The target is a bacterial tetratricopeptide repeat protein, and the sequence used here may be only one domain of it. Repeats of this family are pairs of helices that stack side by side, leaving surfaces where another helix can lie.

Target sequence: MKEYMNTQELAEYLGIDDKTVAGFFPPPPSFKLGEFEKYKKSDVDRWVDELNIEQAELKMISALDDLENAKLKLRDKEYEEATKLIKKSILYYAKDPNSHFVYGYILARLEKWTDSETELRKALKLNPKADWRDEAAYQITLCQKALGTFHAKNE

The site combines two kinds of surface. One is oily: L14, W47, V48, I53, A56, M60, A63 and L64 on the target's helices, with F24, F25, P26 and Y93 on its loops. The other is acidic, with D45, D49, E50, E57 and D65 on helices and D96 on a loop. A binder therefore has to offer greasy side chains in some places and positive charge in others.

The binder is a small helical protein of 93 residues.

Starting binder sequence: DFIIVFAILLLFKLKRMVEKMVENGASKEEIEELLKLYIRRVERALKRYKGSDPEYKKLKKVLKKLEELLKAVENGKDIDFDEAFKEILKELR

Predicted complex (target, then binder):
Amino acid sequence: MKEYMNTQELAEYLGIDDKTVAGFFPPPPSFKLGEFEKYKKSDVDRWVDELNIEQAELKMISALDDLENAKLKLRDKEYEEATKLIKKSILYYAKDPNSHFVYGYILARLEKWTDSETELRKALKLNPKADWRDEAAYQITLCQKALGTFHAKNE
Amino acid sequence: DFIIVFAILLLFKLKRMVEKMVENGASKEEIEELLKLYIRRVERALKRYKGSDPEYKKLKKVLKKLEELLKAVENGKDIDFDEAFKEILKELR
Repeated sequence: MKEYMNTQELAEYLGIDDKTVAGFFPPPPSFKLGEFEKYKKSDVDRWVDELNIEQAELKMISALDDLENAKLKLRDKEYEEATKLIKKSILYYAKDPNSHFVYGYILARLEKWTDSETELRKALKLNPKADWRDEAAYQITLCQKALGTFHAKNE
Repeated sequence: DFIIVFAILLLFKLKRMVEKMVENGASKEEIEELLKLYIRRVERALKRYKGSDPEYKKLKKVLKKLEELLKAVENGKDIDFDEAFKEILKELR
């Protein structure tokens, strides 16, 4: 195995795709060589060795609870509290499609149309086959109509 | 997905710990106890999913392979842990 790796090589070393590398929190240590982001194998190994798996598990559980509680606050139309909770969940796992859908949905209720469309599109990119995919697409349409950017396709 | 990302970190951490234990001459009983601890962690993660979820099916396969690895260690088999963990991590792709 190479001592110095790019992101794709690191993903291969970890047995994952390279988009998952970006989702780790804390992220693996990196450095720049010119314009290229690189990872030193010994630094990554040390990062894993220093990882407290019990603490990571507690943080994951907390992030899942924040997501579920955000949904409850959203159901009860407590949009400010729902926003606080969903942002905390995204801090722990930035690539969770469910969290981005919930956040986008909240933002639409707050009439923050540009931010809502951004989050909803991110959610669909992260999981195009999600159960909420049609609802996300509908909410994007609402955002576009509110922004004056909606272009109905001739179907 | 939170749980899949955690499972990957958990497996890579476990792999690293087993590698160090083997390098340091750890007993099979020490490796068994570590594997049992991590099996319980995967079991807790599974409880967050419905049985129909694709992620549940992936984690169930991971759990099965970890249990098979534990039995191989208990039976005193000579194990290539690097290859064993590569096979387990494939289930989360």

In the starting model, the binder's helix 1 does most of the work. F2, I3, V5, F6, I8, L9 and F12 face the oily surface, while K13, R16 and K20 sit near the target's acids. Helix 2 adds Y38 against the target's I53, and R41, R44 and R48 near its acidic residues. Every structure and every binding outcome described below was computed, and none was measured in a laboratory.

The first step paired two mutations, F6H on helix 1 and R44L on helix 2. Predicted binding was far weaker, and the starting design was kept. F6 had been packed among the target's I53, A56, E57 and M60, and R44 had formed a salt bridge with E57. The variant's modelled pose was too uncertain to say what replaced those contacts. Histidine is more polar than phenylalanine, which may suit an oily pocket poorly, but the two mutations cannot be separated.

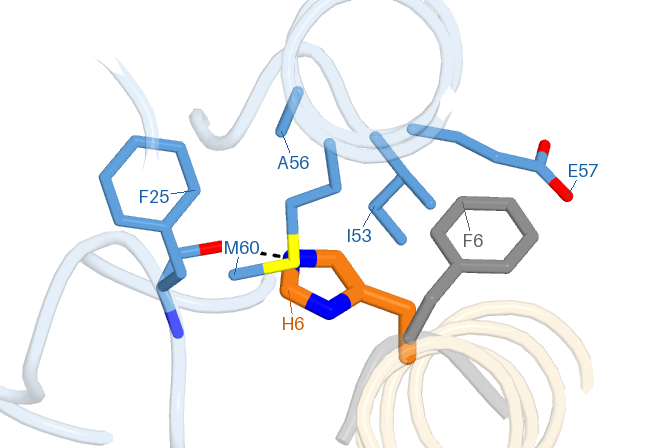
Close-up of F6H, with the old side chain in gray, the new one in orange, and the target's F25, I53, A56, E57 and M60 in blue. The close-ups each come from a single predicted structure, whose polar contacts are dashed; the text counts only contacts that most of the models share.

The next step joined V5N and F12I, both on helix 1. The model now predicted far stronger binding, and this pair became the best design so far. V5 had rested on the target's F24 and Y93; N5 kept both contacts and added a hydrogen bond to the backbone of F25. F12 had touched Y13, L14 and V48, whereas I12 packed against L14, F24 and V48. Asparagine's polar side chain can pair with exposed backbone as valine's cannot, which may have helped. How much each mutation contributed is unknown.

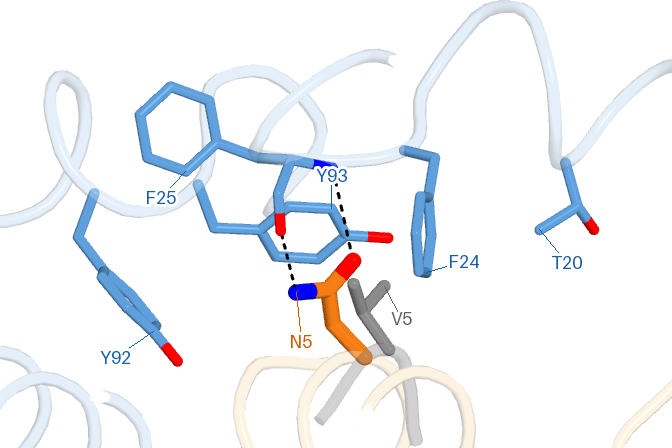
Close-up of V5N, with the target's T20, F24, F25, Y92 and Y93.

R44Y was then tested alone on helix 2. It was predicted to bind more weakly, so R44 stayed. The arginine had formed a salt bridge with the target's E57, and the tyrosine made no lasting contact with the target. The binder's R48 picked up a salt bridge to E57 but let go of I61. A likely reason for the loss is that tyrosine brings no positive charge to an acidic neighbor.

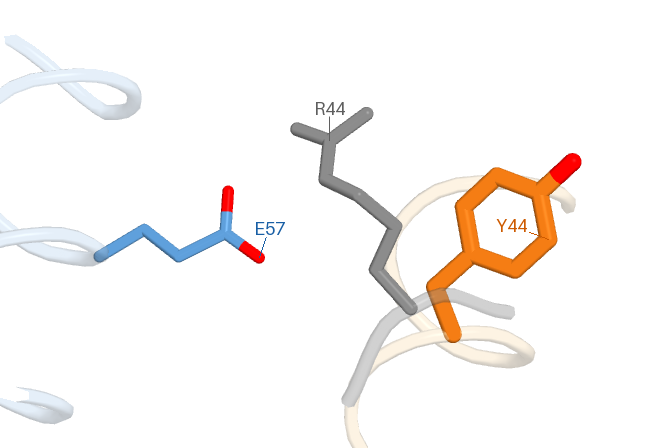
Close-up of R44Y, with the target's E57.

F2Y came next, near the start of helix 1. Predicted binding was about the same, and the mutation was not carried forward. F2 had packed against the target's A63, L64, L67, S89, Y92, Y93 and D96. Y2 kept most of that surface and formed hydrogen bonds with S89 and S99. Elsewhere, N5 lost its hydrogen bond to the backbone of F25, and L9 lost P26. The new polar contacts may simply have offset these losses.

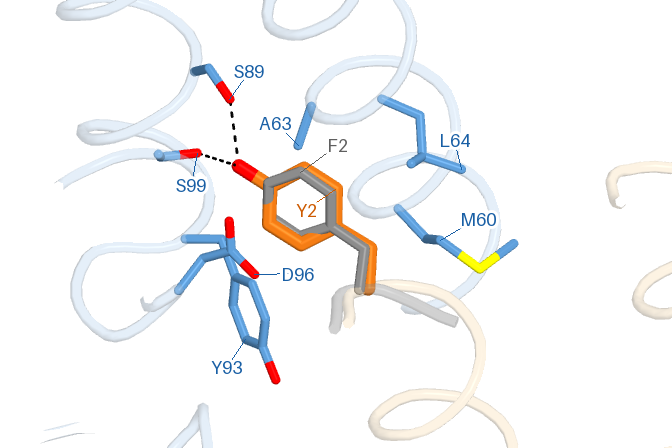
Close-up of F2Y, with the target's M60, A63, L64, S89, Y93, D96 and S99.

Another step combined F6T on helix 1 with R48D on helix 2. The computed result was much weaker binding, and both mutations were dropped. F6 had filled the space between I53, A56, E57 and M60; T6 only grazed I53 and E57. R48 had lain against I61 and L64, and D48 found no stable partner. The whole pose shifted, moving F2 away from A63, L64 and L67. Threonine is much smaller than phenylalanine and may have left the pocket underfilled, although R48D could share the blame.

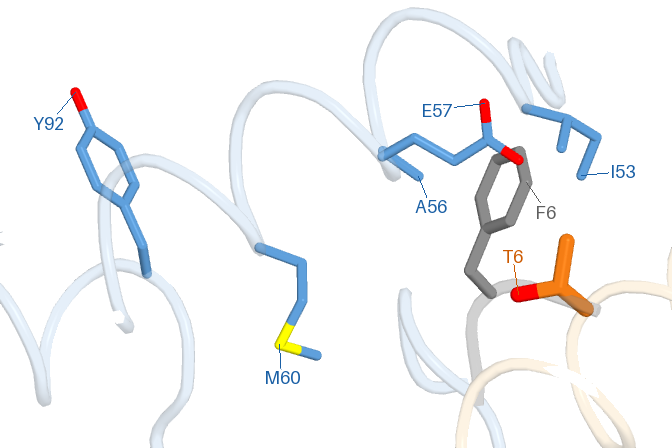
Close-up of F6T, with the target's I53, A56, E57, M60 and Y92.

Position 2 was visited again with F2M. Binding was predicted to be stronger, and M2 entered the best design so far. The methionine held on to A63, L64, L67, Y93 and D96 but gave up S89 and Y92. Nearby, N5 moved its hydrogen bond from the backbone of F25 to that of G23, and I8 gained T20. The contact changes are mixed and do not clearly explain the gain.

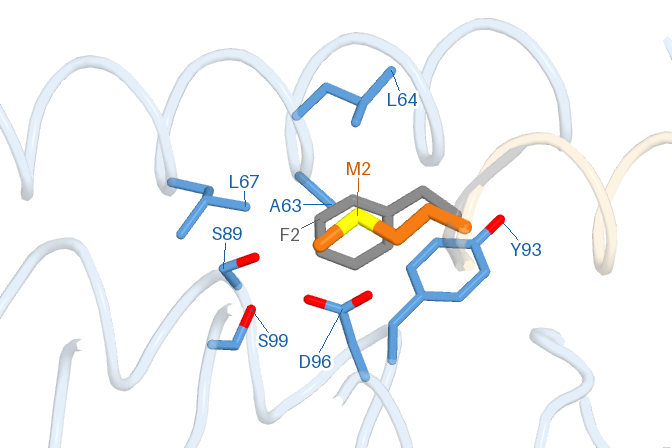
Close-up of F2M, with the target's A63, L64, L67, S89, Y93, D96 and S99.

L9R on helix 1 and R44K on helix 2 were made together. This pair was predicted to bind less well and was set aside. L9 had sat against the target's F24, W47 and L51. R9 kept only F24 and made a hydrogen bond to the backbone of F25. K44, meanwhile, preserved the salt bridge with E57. The suspicion falls on burying a charged side chain where a greasy one had been, though the step does not prove it.

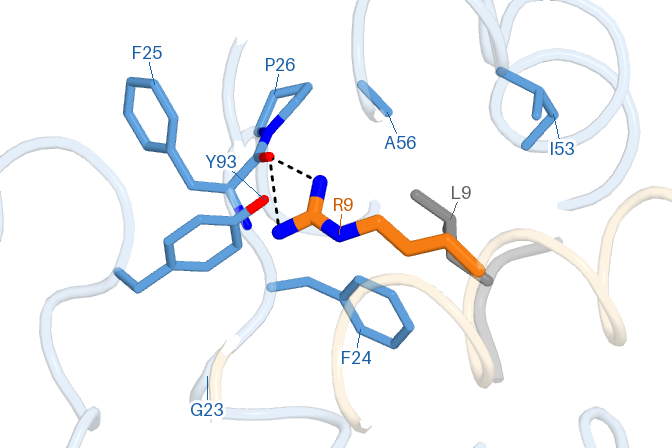
Close-up of L9R, with the target's G23, F24, F25, P26, I53, A56 and Y93.

The following step held I3L on helix 1 and R41W on helix 2. The prediction was weaker binding, and neither mutation was kept. I3 had packed against L64, while L3 made only slight contact with M60. R41 had touched I53 and formed a salt bridge with E54; W41 instead packed against E57 and hydrogen-bonded to it. Leucine is the same size as isoleucine but differently branched, so a poorer fit at position 3 is one possible cause.

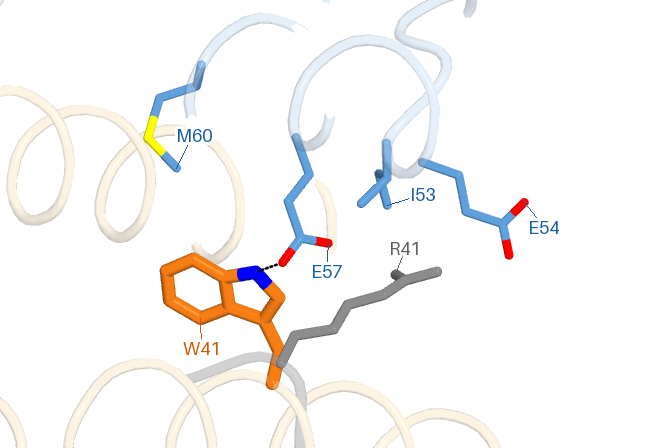
Close-up of R41W, with the target's I53, E54, E57 and M60.

K13R and K20R, both on helix 1, swapped one positive side chain for another. Even so, predicted binding came out weaker, and both lysines were retained. K13 had hydrogen-bonded to the backbone of V48, D49 and L51 while packing on V48, L51 and I53. R13 lost the V48 hydrogen bond and the packing on L51. R20 kept its salt bridge with D49. Arginine's bulkier head group may fit less well at position 13, but the mutations were not tested apart.

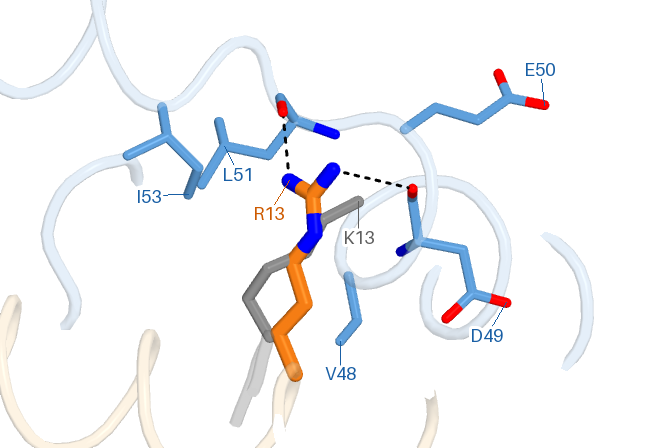
Close-up of K13R, with the target's V48, D49, E50, L51 and I53.

Histidines were tried in two places at once, as K20H on helix 1 and R44H on helix 2. Binding was predicted to be essentially unchanged, and the best design so far was left alone. K20's salt bridge with D49 became a hydrogen bond from H20, and H44 made only faint contact with E57, where R44 had formed a salt bridge. The binder's R41 gained a salt bridge with E57, which may have compensated for the weaker contact at position 44.

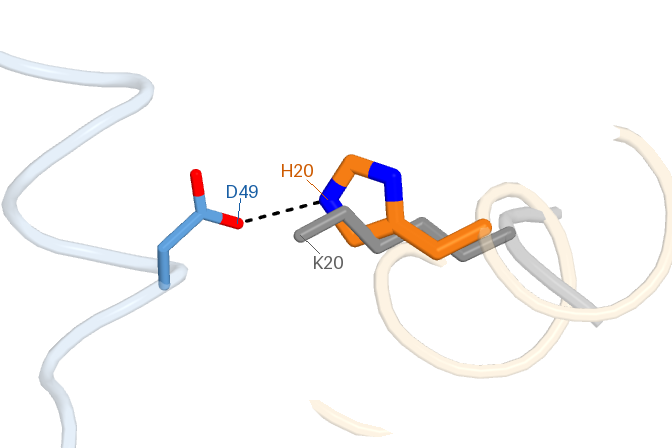
Close-up of K20H, with the target's D49.

R16Y on helix 1 was paired with R41N on helix 2. The model saw no real difference in binding, and the pair was not adopted. R16 had packed on D45 and V48 and formed a salt bridge with D49; Y16 packed on V48 and D49 and hydrogen-bonded to D49. R41 gave up I53 and its salt bridge with E54, while N41 hydrogen-bonded to E57. Polar contacts with the acids may have stood in for the lost charge pairs.

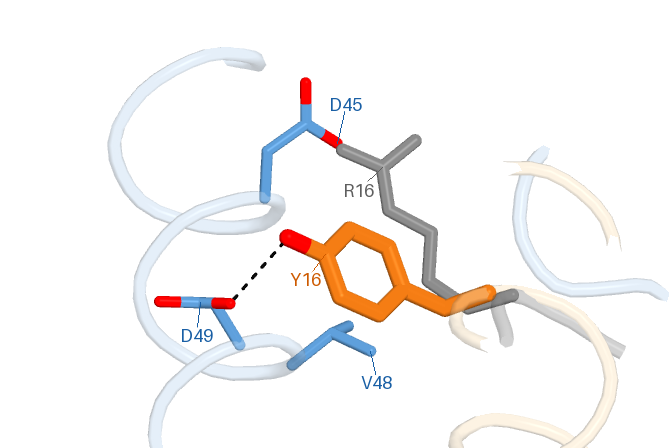
Close-up of R16Y, with the target's D45, V48 and D49.

N5Q on helix 1 was combined with E87D on helix 4. Predicted binding held level, so the existing residues stayed. Q5 kept the hydrogen bond to the backbone of G23 and exchanged packing on G23 for packing on Y93. Position 87 had no stable contact with the target before or after. Glutamine carries the same amide group as asparagine, on a chain one carbon longer, which fits the small effect.

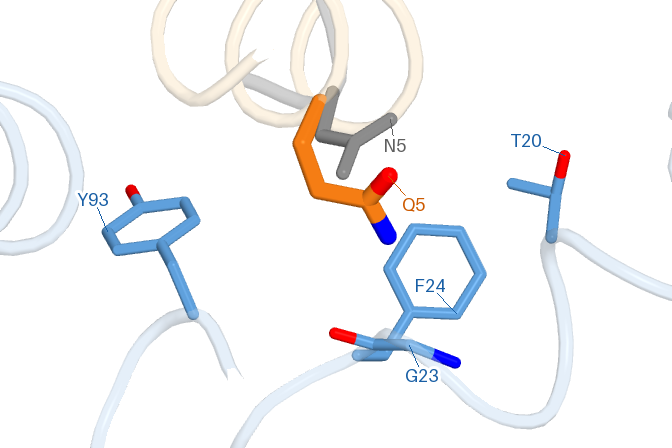
Close-up of N5Q, with the target's T20, G23, F24 and Y93.

K20R and R44K exchanged the two basic residue types between helix 1 and helix 2. The computed binding barely moved, and the pair was left out. R20 still formed a salt bridge with D49, and K44 still formed one with E57 while also packing against it. Some other contacts faded, including K13 on V48 and Y38 on I53. Keeping the positive charge at both positions probably accounts for the similar result.

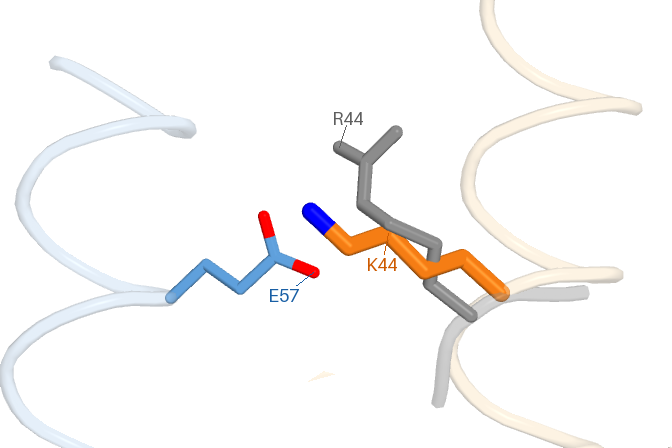
Close-up of R44K, with the target's E57.

L10A on helix 1 and R41I on helix 2 were introduced together. Predicted binding improved, and both joined the best design so far. A10 still packed against the target's I53, as L10 had. R41 had packed on I53 and held a salt bridge with E54; I41 kept only a light touch on I53. On paper this is a loss of contact, so the contacts do not explain the improvement, nor do they show which mutation mattered.

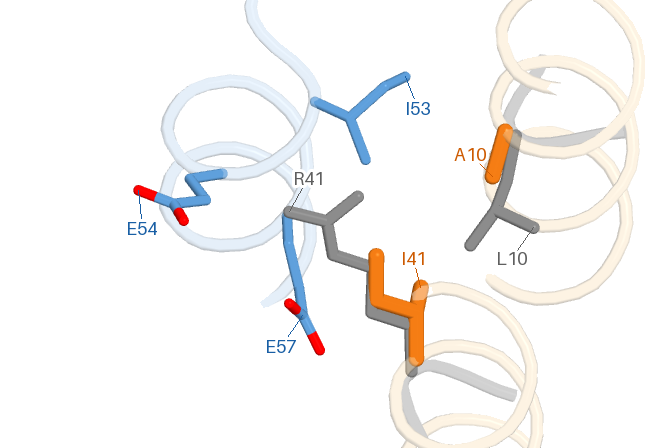
Close-up of R41I and L10A, with the target's I53, E54 and E57.

Y38G on helix 2 was joined by L89S on helix 4. The outcome was weaker predicted binding, and neither change was retained. Y38 had packed on I53, and glycine, with no side chain to offer, made no lasting contact. L89 had lightly touched L14, G15 and I16; S89 reached only G15. A10 also lost I53, and R16 exchanged its salt bridge with D49 for one with D45. Lost bulk near I53 is a plausible cause, but the pair leaves it unproven.

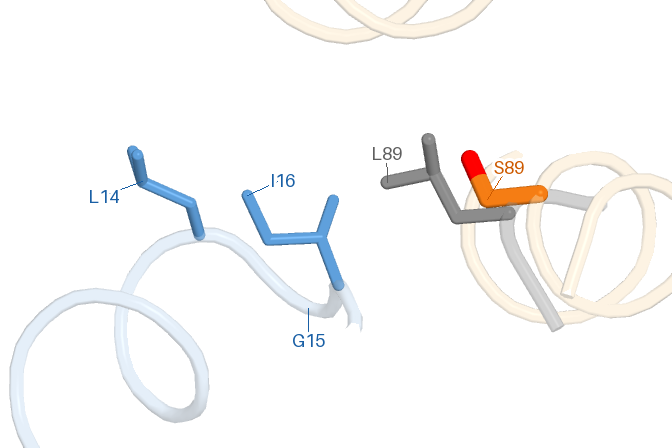
Close-up of L89S, with the target's L14, G15 and I16.

M2E on helix 1 was combined with R93N, at the loop that ends the binder. Binding was predicted to be far weaker, and the pair was rejected. M2 had packed on A63, L64, Y93 and D96. E2 still lay on L64, Y93 and D96, but now placed a negative charge close to the negative D96. R93's hydrogen bond to the backbone of G15 gave way to one from N93 to the backbone of D17. Repulsion between E2 and D96 probably contributed.

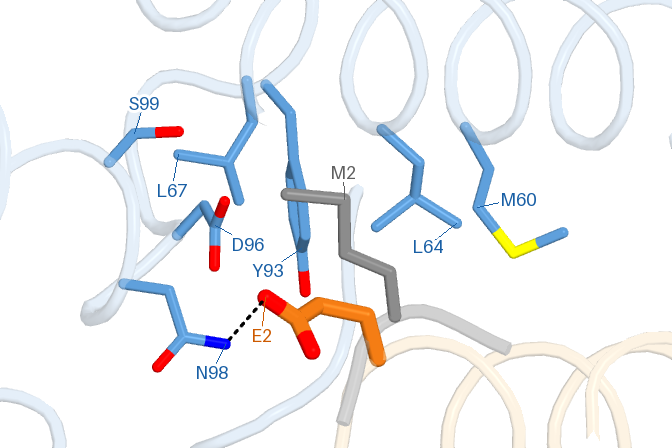
Close-up of M2E, with the target's M60, L64, L67, Y93, D96, N98 and S99.

K13N and K20A removed two positive charges from helix 1. The predicted cost was large, and both lysines remained. K13 had hydrogen-bonded to the backbone of V48, D49 and L51 and packed on V48, L51 and I53, while K20 had formed a salt bridge with D49. The variant's pose could not be modelled with confidence, so its new contacts are unknown. Losing positive charge beside an acidic stretch is a reasonable explanation for the pair, not for either mutation alone.

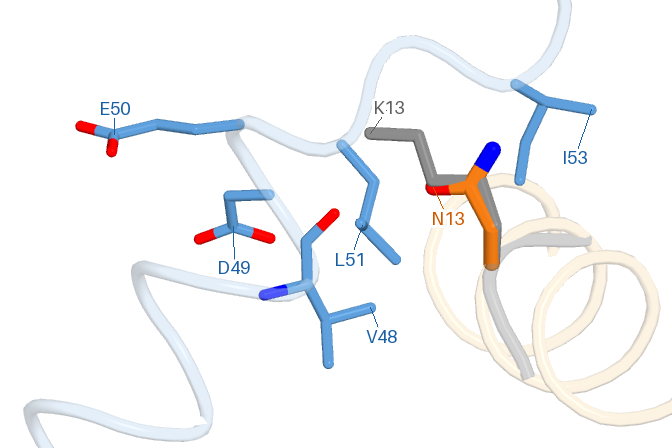
Close-up of K13N, with the variant laid onto the earlier design's pose, and the target's V48, D49, E50, L51 and I53.

M2F and F6Y were made together on helix 1. Binding was predicted to be weaker, and M2 and F6 were kept. F2 touched the same residues as M2: A63, L64, Y93 and D96. Y6 likewise kept I53, A56, E57 and M60, and even added a hydrogen bond to E57. The listed contacts therefore do not explain the decline.

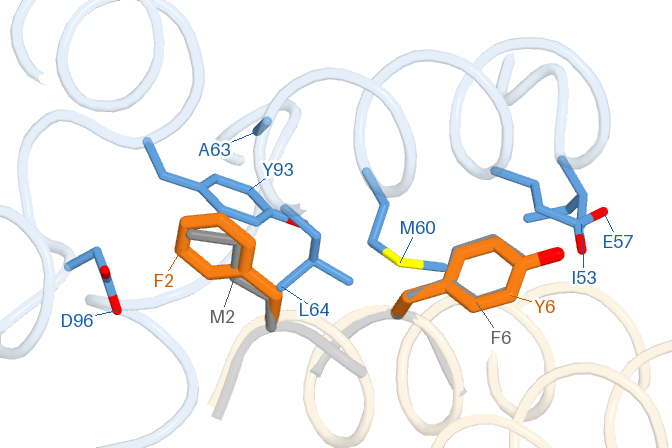
Close-up of M2F and F6Y, with the target's I53, E57, M60, A63, L64, Y93 and D96.

The overall best was the design carrying F2M, V5N, L10A, F12I and R41I. Its predicted binding was far stronger than that of the starting design, and its interface was modelled with confidence.

Final binder sequence: DMIINFAILALIKLKRMVEKMVENGASKEEIEELLKLYIRIVERALKRYKGSDPEYKKLKKVLKKLEELLKAVENGKDIDFDEAFKEILKELR

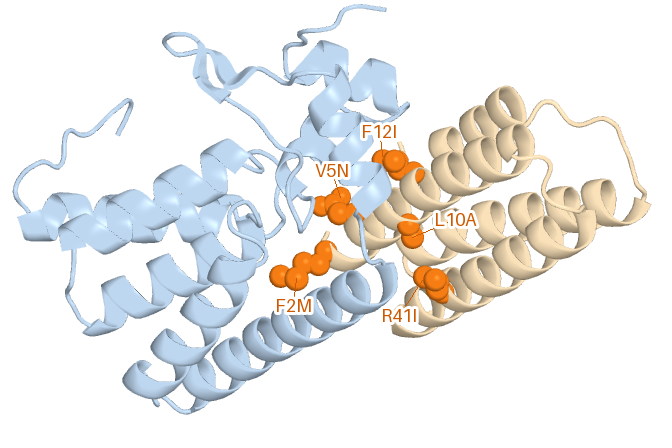
The whole final complex, with the target in pale blue, the binder in pale orange, and the side chains that differ from the start shown as orange spheres.

What does this target want from a binder? The predictions favor one helix that is greasy along the face meeting the oily surface and basic where it passes the acids. At position 6, they favor phenylalanine against I53, A56, E57 and M60: histidine, threonine and tyrosine all appeared in weaker variants, though always beside a second mutation. At position 2, methionine did better than phenylalanine when tested alone, and an acid near D96 looks unwise. Isoleucine at 3 and leucine at 9 also seem worth keeping, on evidence from paired mutations.

Position 5 suits a side chain with an amide, which can reach loop backbone near G23 and F25; asparagine arrived with F12I in a much stronger design, and glutamine was tolerated. Position 13 appears to want lysine specifically, since arginine and asparagine both came with losses. Position 20 is more forgiving: arginine and histidine each appeared in a pair that changed little, but losing the polar group altogether is a risk.

On helix 2, position 44 is best kept basic opposite E57. Tyrosine weakened predicted binding on its own, while lysine and histidine each appeared in a neutral pair. Position 41 does not seem to need its charge, and tyrosine at 38 is worth keeping for its packing on I53. The broader lesson is to fill the oily pocket, keep positive charge near D49 and E57, avoid adding negative charge near D96, and remember that counting contacts did not always foretell the predicted result.